Engineer: The target is a chemotaxis protein from Rothia, and the binder is a nanobody.

Target sequence: MSNPVDSRQTVYGIPENIAYVHSEEFAKYSPTATYLANLANGELSVLQDSASIIWSIFEDPMSLQDAIDVLCEMYEQPIETMGPQIEGFIPELLSKGLLEAR

Starting nanobody: EVQLVESGGGVVQPGGSLRLSCAASGFTIRNYFLYWYRQAAGIERELIASILLRDSTNYVDSVKGRFTISRDNSENTMYLQMNSLRAEDTGLYYCAAKDMLKFYMDRIELYWGQGTLVTVSS

Backbone model:
């Protein structure tokens, strides 16, 4: 059983069973999207705008803290604004099998 | 109370120019993804230009090189400069904004203006 550790130290990556394509074409709702298929269960998902950007950071596996730092720089937002929002998003990605702890 | 108000629409000859403005109130546009959409008669509203992270601008091919999206954070206003206008550019033009910090998988509602009419005719 793993030690209780700051959840921001956990490294996340994209599970091997996720197929995806990033769309740069304009869409009905957003010009930025990622279309995902979970090949293990056939579930389809679409991530739009910031959800696509945040998920895509983990294409190169990294700790949650490192992802927050990169995203805060990209968004030009302070950590106290972005950190909790990103932390709140991770469980949703995990529950959908779109992200995994490494 | 959040509001977006477009202005600057009008009638112009082919080859002409117009500058649309979109004034925001009730929020600061600095923290928002910004968009222009247009809707011609009988067609679904289409995204034509956007400002994303770090002022990265994107355009649909049909307006690329002719239209320029921009913003002035101090005036809380975004703009669409439209040059070399064509008859097919005729339509209602809407500005829209989306909070960049709303990134849950559930659909996030865009804020919309009420539209300004652009008519390109000889």

What is the site like?

Analyst: It combines helices, a strand running from Leu44 to Gln48, and nearby loops. Both chains are numbered sequentially, with no antibody scheme. All structures and outcomes here are computed predictions, untested by experiment.

Engineer: The first trial is Asp106Gln in the binder's CDR3, where the aspartate sits near the target's like-charged Glu92. Does this variant hold on more tightly?

Analyst: Seemingly not; its predicted grip stays similar. Gln106 makes no lasting contact, and removing the repulsion appears to gain little. The start remains the baseline, the design to beat.

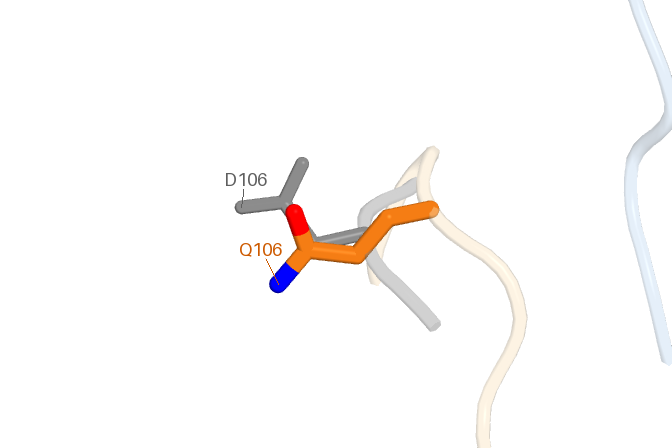
Asp106Gln, with the old side chain gray and the new one orange; target residues, blue in close-ups, are too distant to appear here. Each close-up shows one of several predicted models, with close polar atoms joined by dashes; the text goes by what most predictions agree on, which may be fewer bonds.

Engineer: In CDR2, Leu52 rests against the target's Pro31. How would binding shift with Leu52Met?

Analyst: It is predicted to strengthen, and Met52 joins the baseline. The methionine only grazes the target's Pro31 and Asp49, so the contacts don't explain the gain.

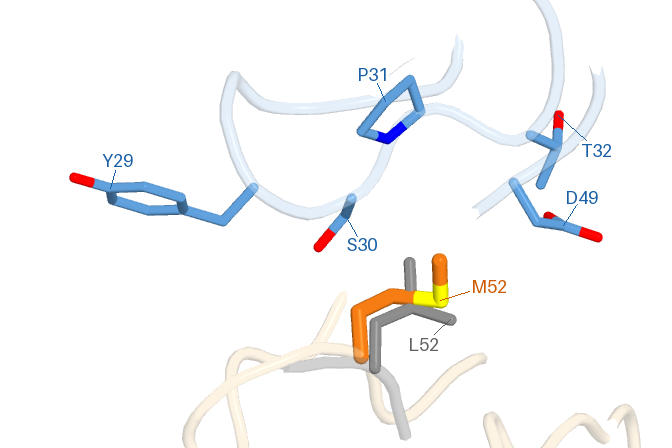
Leu52Met, with target residues including Pro31, Thr32 and Asp49.

Engineer: CDR3's Met105 lies against the target's Leu47, Phe89, Glu92, Leu93, Lys96 and Leu98. Would Met105Ile bind any differently from the baseline?

Analyst: Yes, far more strongly in the prediction, so it is carried forward. Ile105 touches the same residues, while the binder's Arg54, Leu101 and Phe103 gain contacts with the target's Met74, Met82 and Ala51, respectively. A stiffer, branched side chain may suit this largely hydrophobic patch and steady the loop.

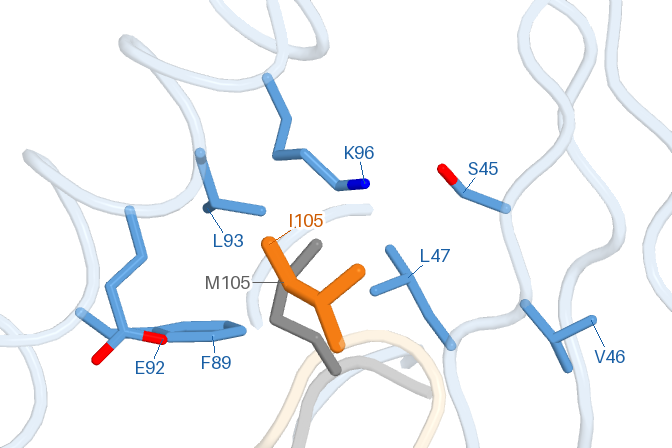
Met105Ile, with target residues including Leu47, Phe89 and Leu93.

Engineer: The binder's Asp106 now touches the target's Ser45, hydrogen-bonds to the Val46 backbone through its own backbone and side chain, and forms a salt bridge with Lys96. Would an Asp106Ile variant lose grip?

Analyst: Yes, its modelled grip loosens greatly, so Asp106 stays. Ile106 keeps none of those contacts. Isoleucine cannot supply the polar side-chain interactions, and losing the backbone pairing with the strand probably adds to the cost.

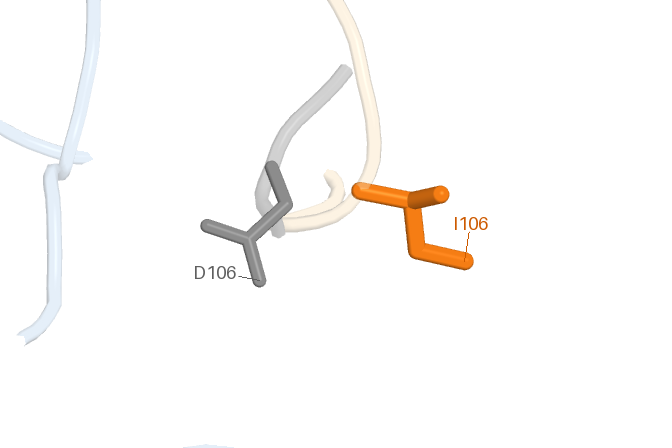
Asp106Ile, with the old binder laid onto the new pose and no target residue near enough to draw.

Engineer: Tyr59 in CDR2 just brushes the target's Phe26. Does Tyr59Phe hold on more tightly?

Analyst: Apparently not; the computed grip is similar, and the baseline stands. Phe59 has no stable contact, and the binder's Val60 also leaves Phe26, suggesting that this edge contributes little.

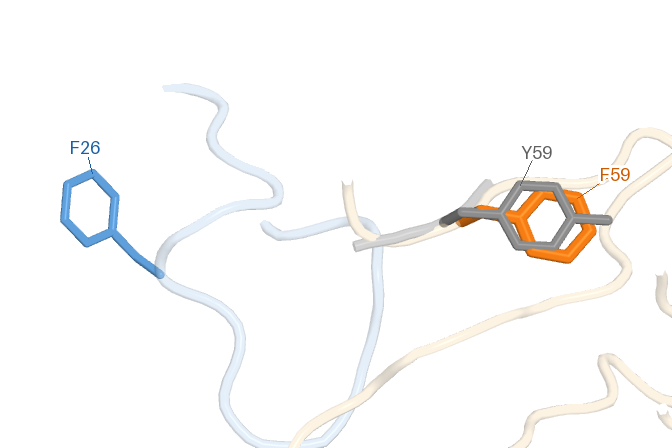
Tyr59Phe beside the target's Phe26.

Engineer: CDR3's Met100 leans on the target's Tyr75, and its backbone hydrogen-bonds to the target's Ser50. How would binding shift with Met100Gly?

Analyst: It is expected to weaken sharply, so Met100 is retained. Glycine keeps the hydrogen bond but loses Tyr75, and other contacts rearrange. The missing packing and a floppier loop could both contribute.

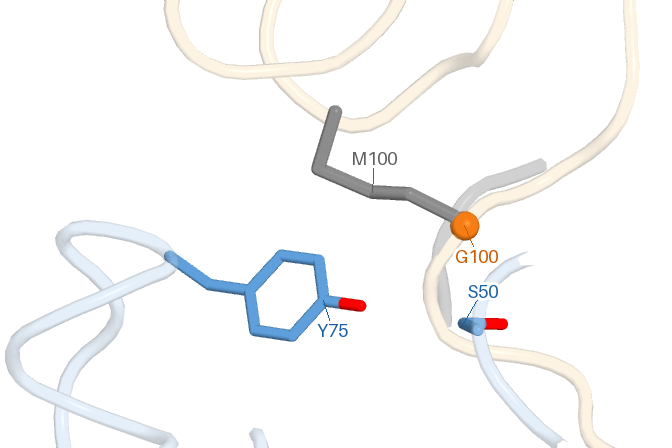
Met100Gly with the target's Ser50 and Tyr75.

Engineer: Ile108 in CDR3 contacts the target's Gln48. Would Ile108Tyr bind any differently?

Analyst: No, essentially no differently by prediction, and it is not adopted. Tyr108 also meets Gln48, so the larger ring seems to add nothing useful.

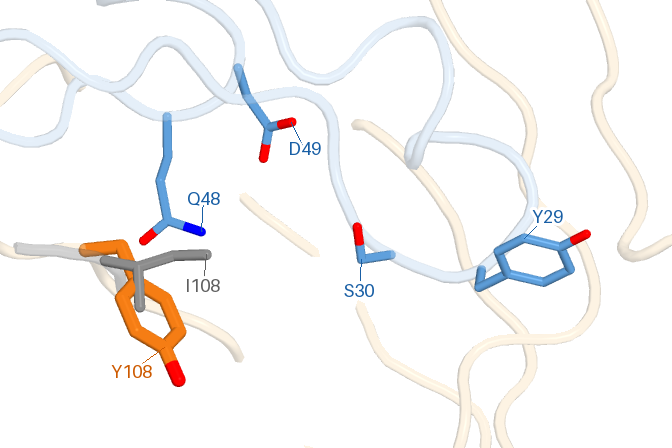
Ile108Tyr with the target's Tyr29, Ser30, Gln48 and Asp49.

Engineer: The binder's own Ser50, in CDR2, lightly touches the target's Phe26 and Pro31. If Ser50Trp were made, would it lose grip?

Analyst: No, its predicted grip stays about the same, and the baseline is unchanged. Trp50 covers the target's Glu25, Phe26 and Pro31. However, the binder's Glu44 loses its salt bridge to the target's Lys28, and the binder's Leu47 and Met52 lose packing, so gains and losses may cancel.

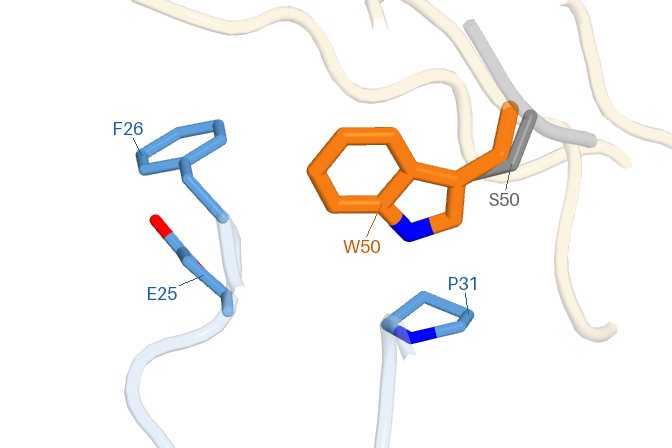
Ser50Trp with the target's Glu25, Phe26 and Pro31.

Engineer: CDR3's Leu101 sits against the target's Gln77 and Met82. Does Leu101Tyr hold on more tightly?

Analyst: Seemingly not; its modelled grip loosens, so leucine stays. Tyr101 keeps both partners, reaches the target's Tyr75 and hydrogen-bonds to Gln77. Yet the binder's Asn31 loses its own bond to Gln77, and its Glu44 and Phe103 lose contacts too. The bulkier ring may gain its interactions by unsettling others.

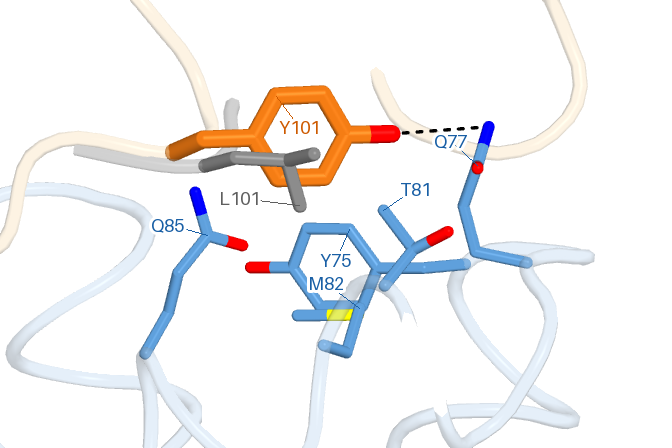
Leu101Tyr, with target residues including Tyr75, Gln77 and Met82.

Engineer: Asp106Met replaces the binder's aspartate that engages the target's Ser45, Val46 and Lys96. How would binding shift?

Analyst: The prediction is that it weakens, and Asp106 is kept. Met106 lies along Ser45 and Val46 and preserves the backbone pairing, perhaps why it costs less than isoleucine, but lacks the side-chain hydrogen bond and salt bridge. Glutamine's neutral result belongs to the starting design, where aspartate has no such bonds to lose.

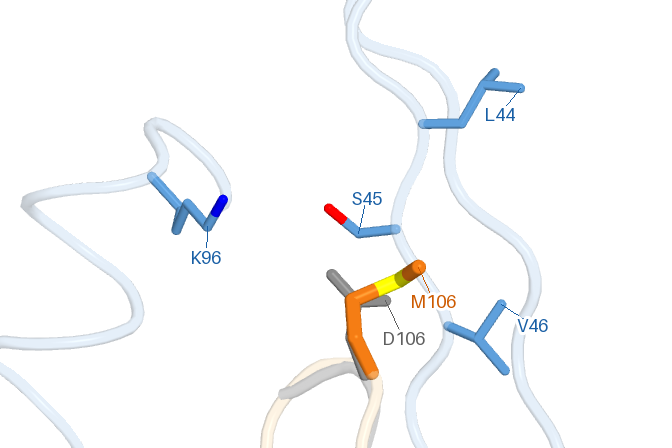
Asp106Met with the target's Leu44, Ser45, Val46 and Lys96.

Engineer: Lys98 in CDR3 touches the target's Asp49 and forms a salt bridge with it. Would Lys98Ala bind any differently from the baseline?

Analyst: Yes, more strongly as computed, and Ala98 enters the baseline. Alanine has no persistent target contact, but the binder's Phe33 now reaches the target's Ser50, and its Ile108 reaches Asp49, although its Phe103 leaves the target's Met82. Removing the long lysine may let its neighbours settle closer, and a salt bridge does not always repay the cost of stripping water from its charges.

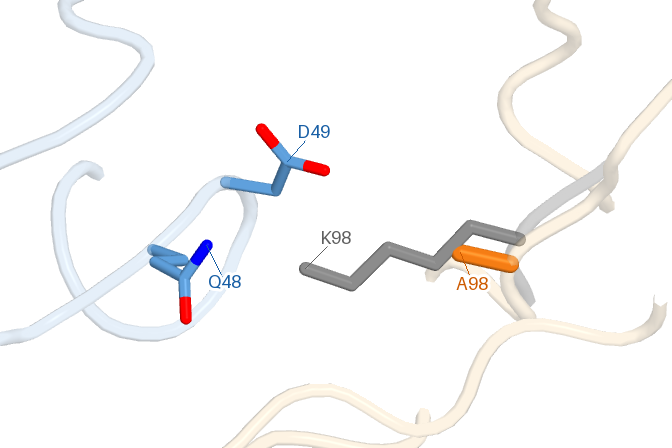
Lys98Ala with the target's Gln48 and Asp49.

Engineer: CDR2's Arg54 hydrogen-bonds to the target's backbone at Glu73 and Met74 and touches Glu76. Would an Arg54Lys variant lose grip?

Analyst: No, its expected grip is much the same, and arginine stays. Lys54 rests on Met74 and Glu76 without the hydrogen bonds, which suggests they are dispensable.

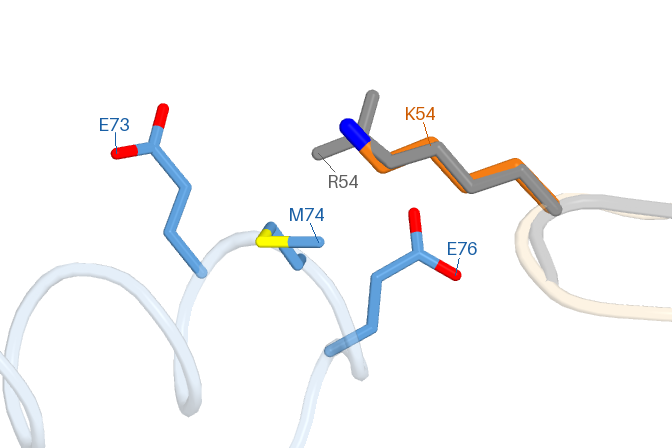
Arg54Lys with the target's Glu73, Met74 and Glu76.

Engineer: Phe103 in CDR3 nestles among the target's Ser50, Ala51, Ile54, Gln85, Ile86 and Phe89. Does Phe103Ser hold on more tightly?

Analyst: Seemingly not; the predicted grip loosens, so Phe103 remains. Serine still touches Ala51 and Phe89, and it hydrogen-bonds to Gln85, as do the backbones of the binder's Met100 and Leu101. Those polar gains apparently cannot replace a ring buried against the target's Ile54 and Ile86.

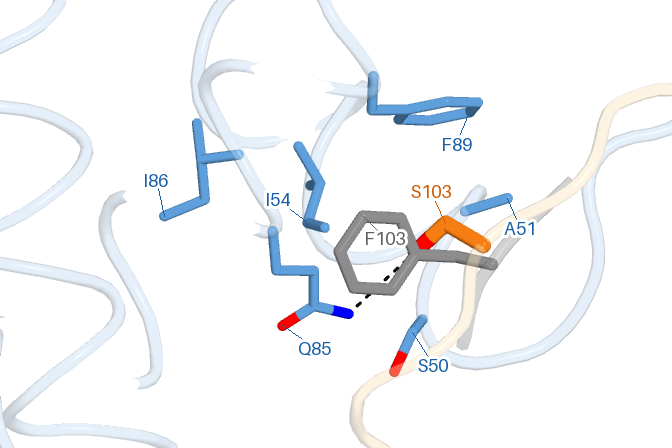
Phe103Ser, with target residues including Ile54, Gln85, Ile86 and Phe89.

Engineer: Asn58 in CDR2 lies against the target's Phe26. How would binding shift with Asn58Val?

Analyst: It would probably not shift, going by the prediction, so the baseline holds. Val58 has no settled contact, again suggesting that touching Phe26 matters little.

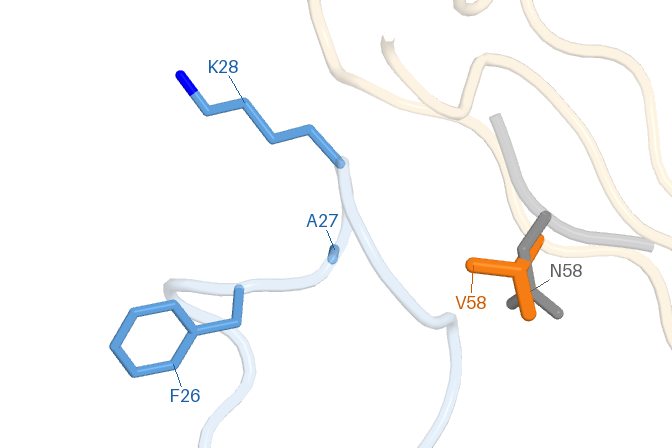
Asn58Val with the target's Phe26, Ala27 and Lys28.

Engineer: Met100Gln changes the CDR3 residue that meets the target's Tyr75 and Ser50. Would it bind any differently?

Analyst: No, modelled binding is essentially unchanged, and methionine stays. Gln100 keeps both the backbone bond and the Tyr75 packing. Set beside glycine, this suggests that the position needs a side chain long enough to reach the ring, even a polar one.

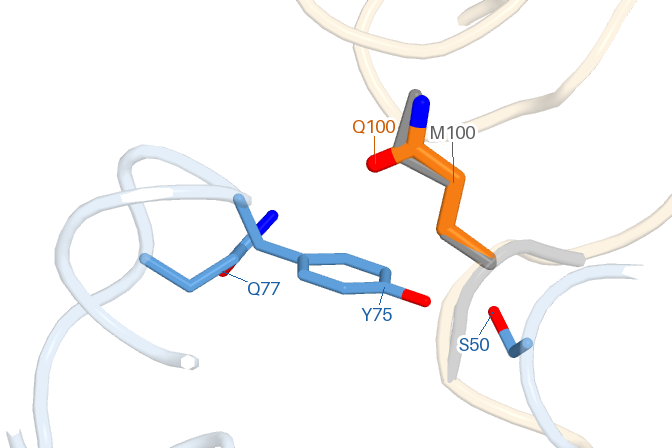
Met100Gln with the target's Ser50, Tyr75 and Gln77.

Engineer: CDR3's Lys102 makes no consistent contact with the target. If Lys102Val were made, would it lose grip?

Analyst: No, its computed grip stays about level, and it is not carried forward. Valine is likewise unengaged, and the binder's Asp106 loses its touch on the target's Ser45 at no evident cost.

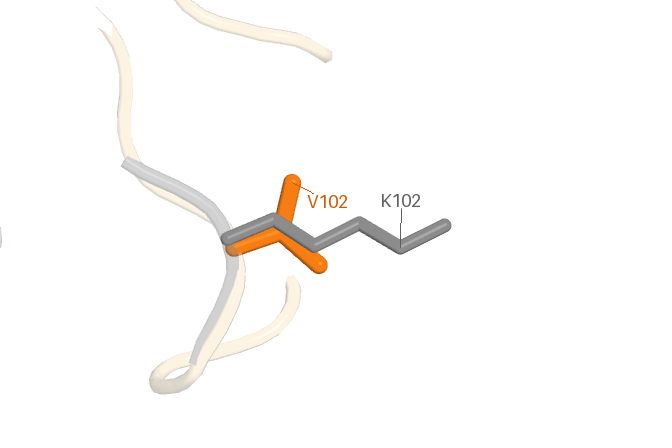
Lys102Val, with no target residue close enough to show.

Engineer: Leu53 in CDR2 presses on the target's Ile53, Met74 and Tyr75. Does Leu53Met hold on more tightly?

Analyst: Seemingly not; its predicted grip is similar, so leucine stays. Methionine loses the target's Ile53 but keeps Met74 and Tyr75, which may be enough hydrophobic contact here.

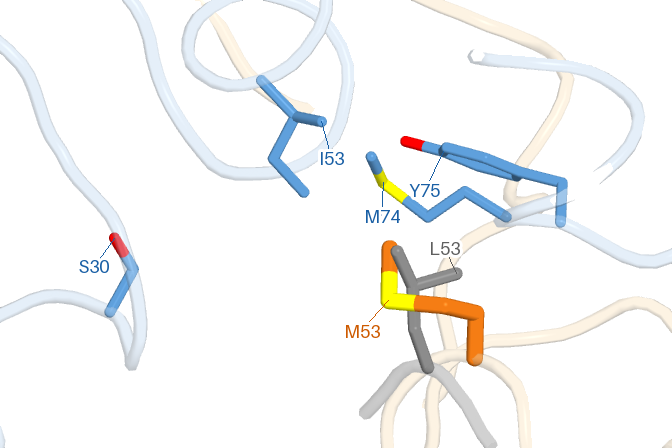
Leu53Met with the target's Ser30, Ile53, Met74 and Tyr75.

Engineer: Which design ranks best overall?

Analyst: The one carrying Leu52Met, Lys98Ala and Met105Ile. It is predicted to bind far better than the start, with a confidently modelled interface.

Its sequence: EVQLVESGGGVVQPGGSLRLSCAASGFTIRNYFLYWYRQAAGIERELIASIMLRDSTNYVDSVKGRFTISRDNSENTMYLQMNSLRAEDTGLYYCAAADMLKFYIDRIELYWGQGTLVTVSS

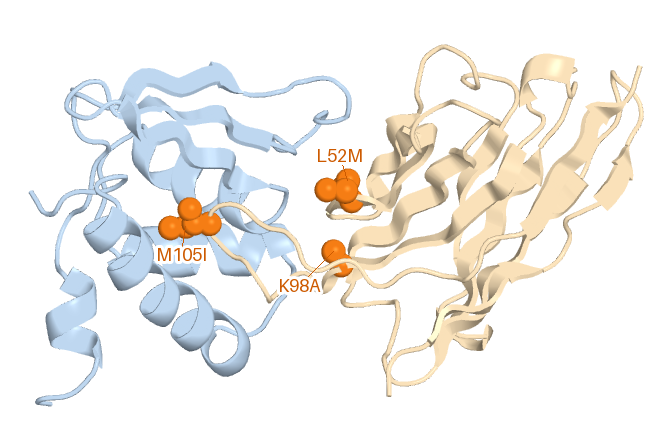
The whole final complex, with the target pale blue, the binder pale orange and side chains that differ from the start as orange spheres.

Engineer: What does this target want from a binder?

Analyst: The predictions favor an interface carried mainly by CDR3. They prefer isoleucine at binder position 105, against the target's Leu47, Phe89 and Leu93, and phenylalanine at 103, among the helices. Position 106 does best with aspartate once it pairs with the target's Val46. Position 100 needs enough length to reach the target's Tyr75, as methionine and glutamine have, and 101 prefers leucine to tyrosine. A small alanine is favored at 98, as is methionine at 52 in CDR2, the latter for unclear reasons.

The predictions argue against glycine at 100, serine at 103 and hydrophobic replacements at 106, and show little return from mutations around the target's Phe26. They also caution against judging a residue by its own hydrogen bonds or salt bridges without checking what happens to the packing around it.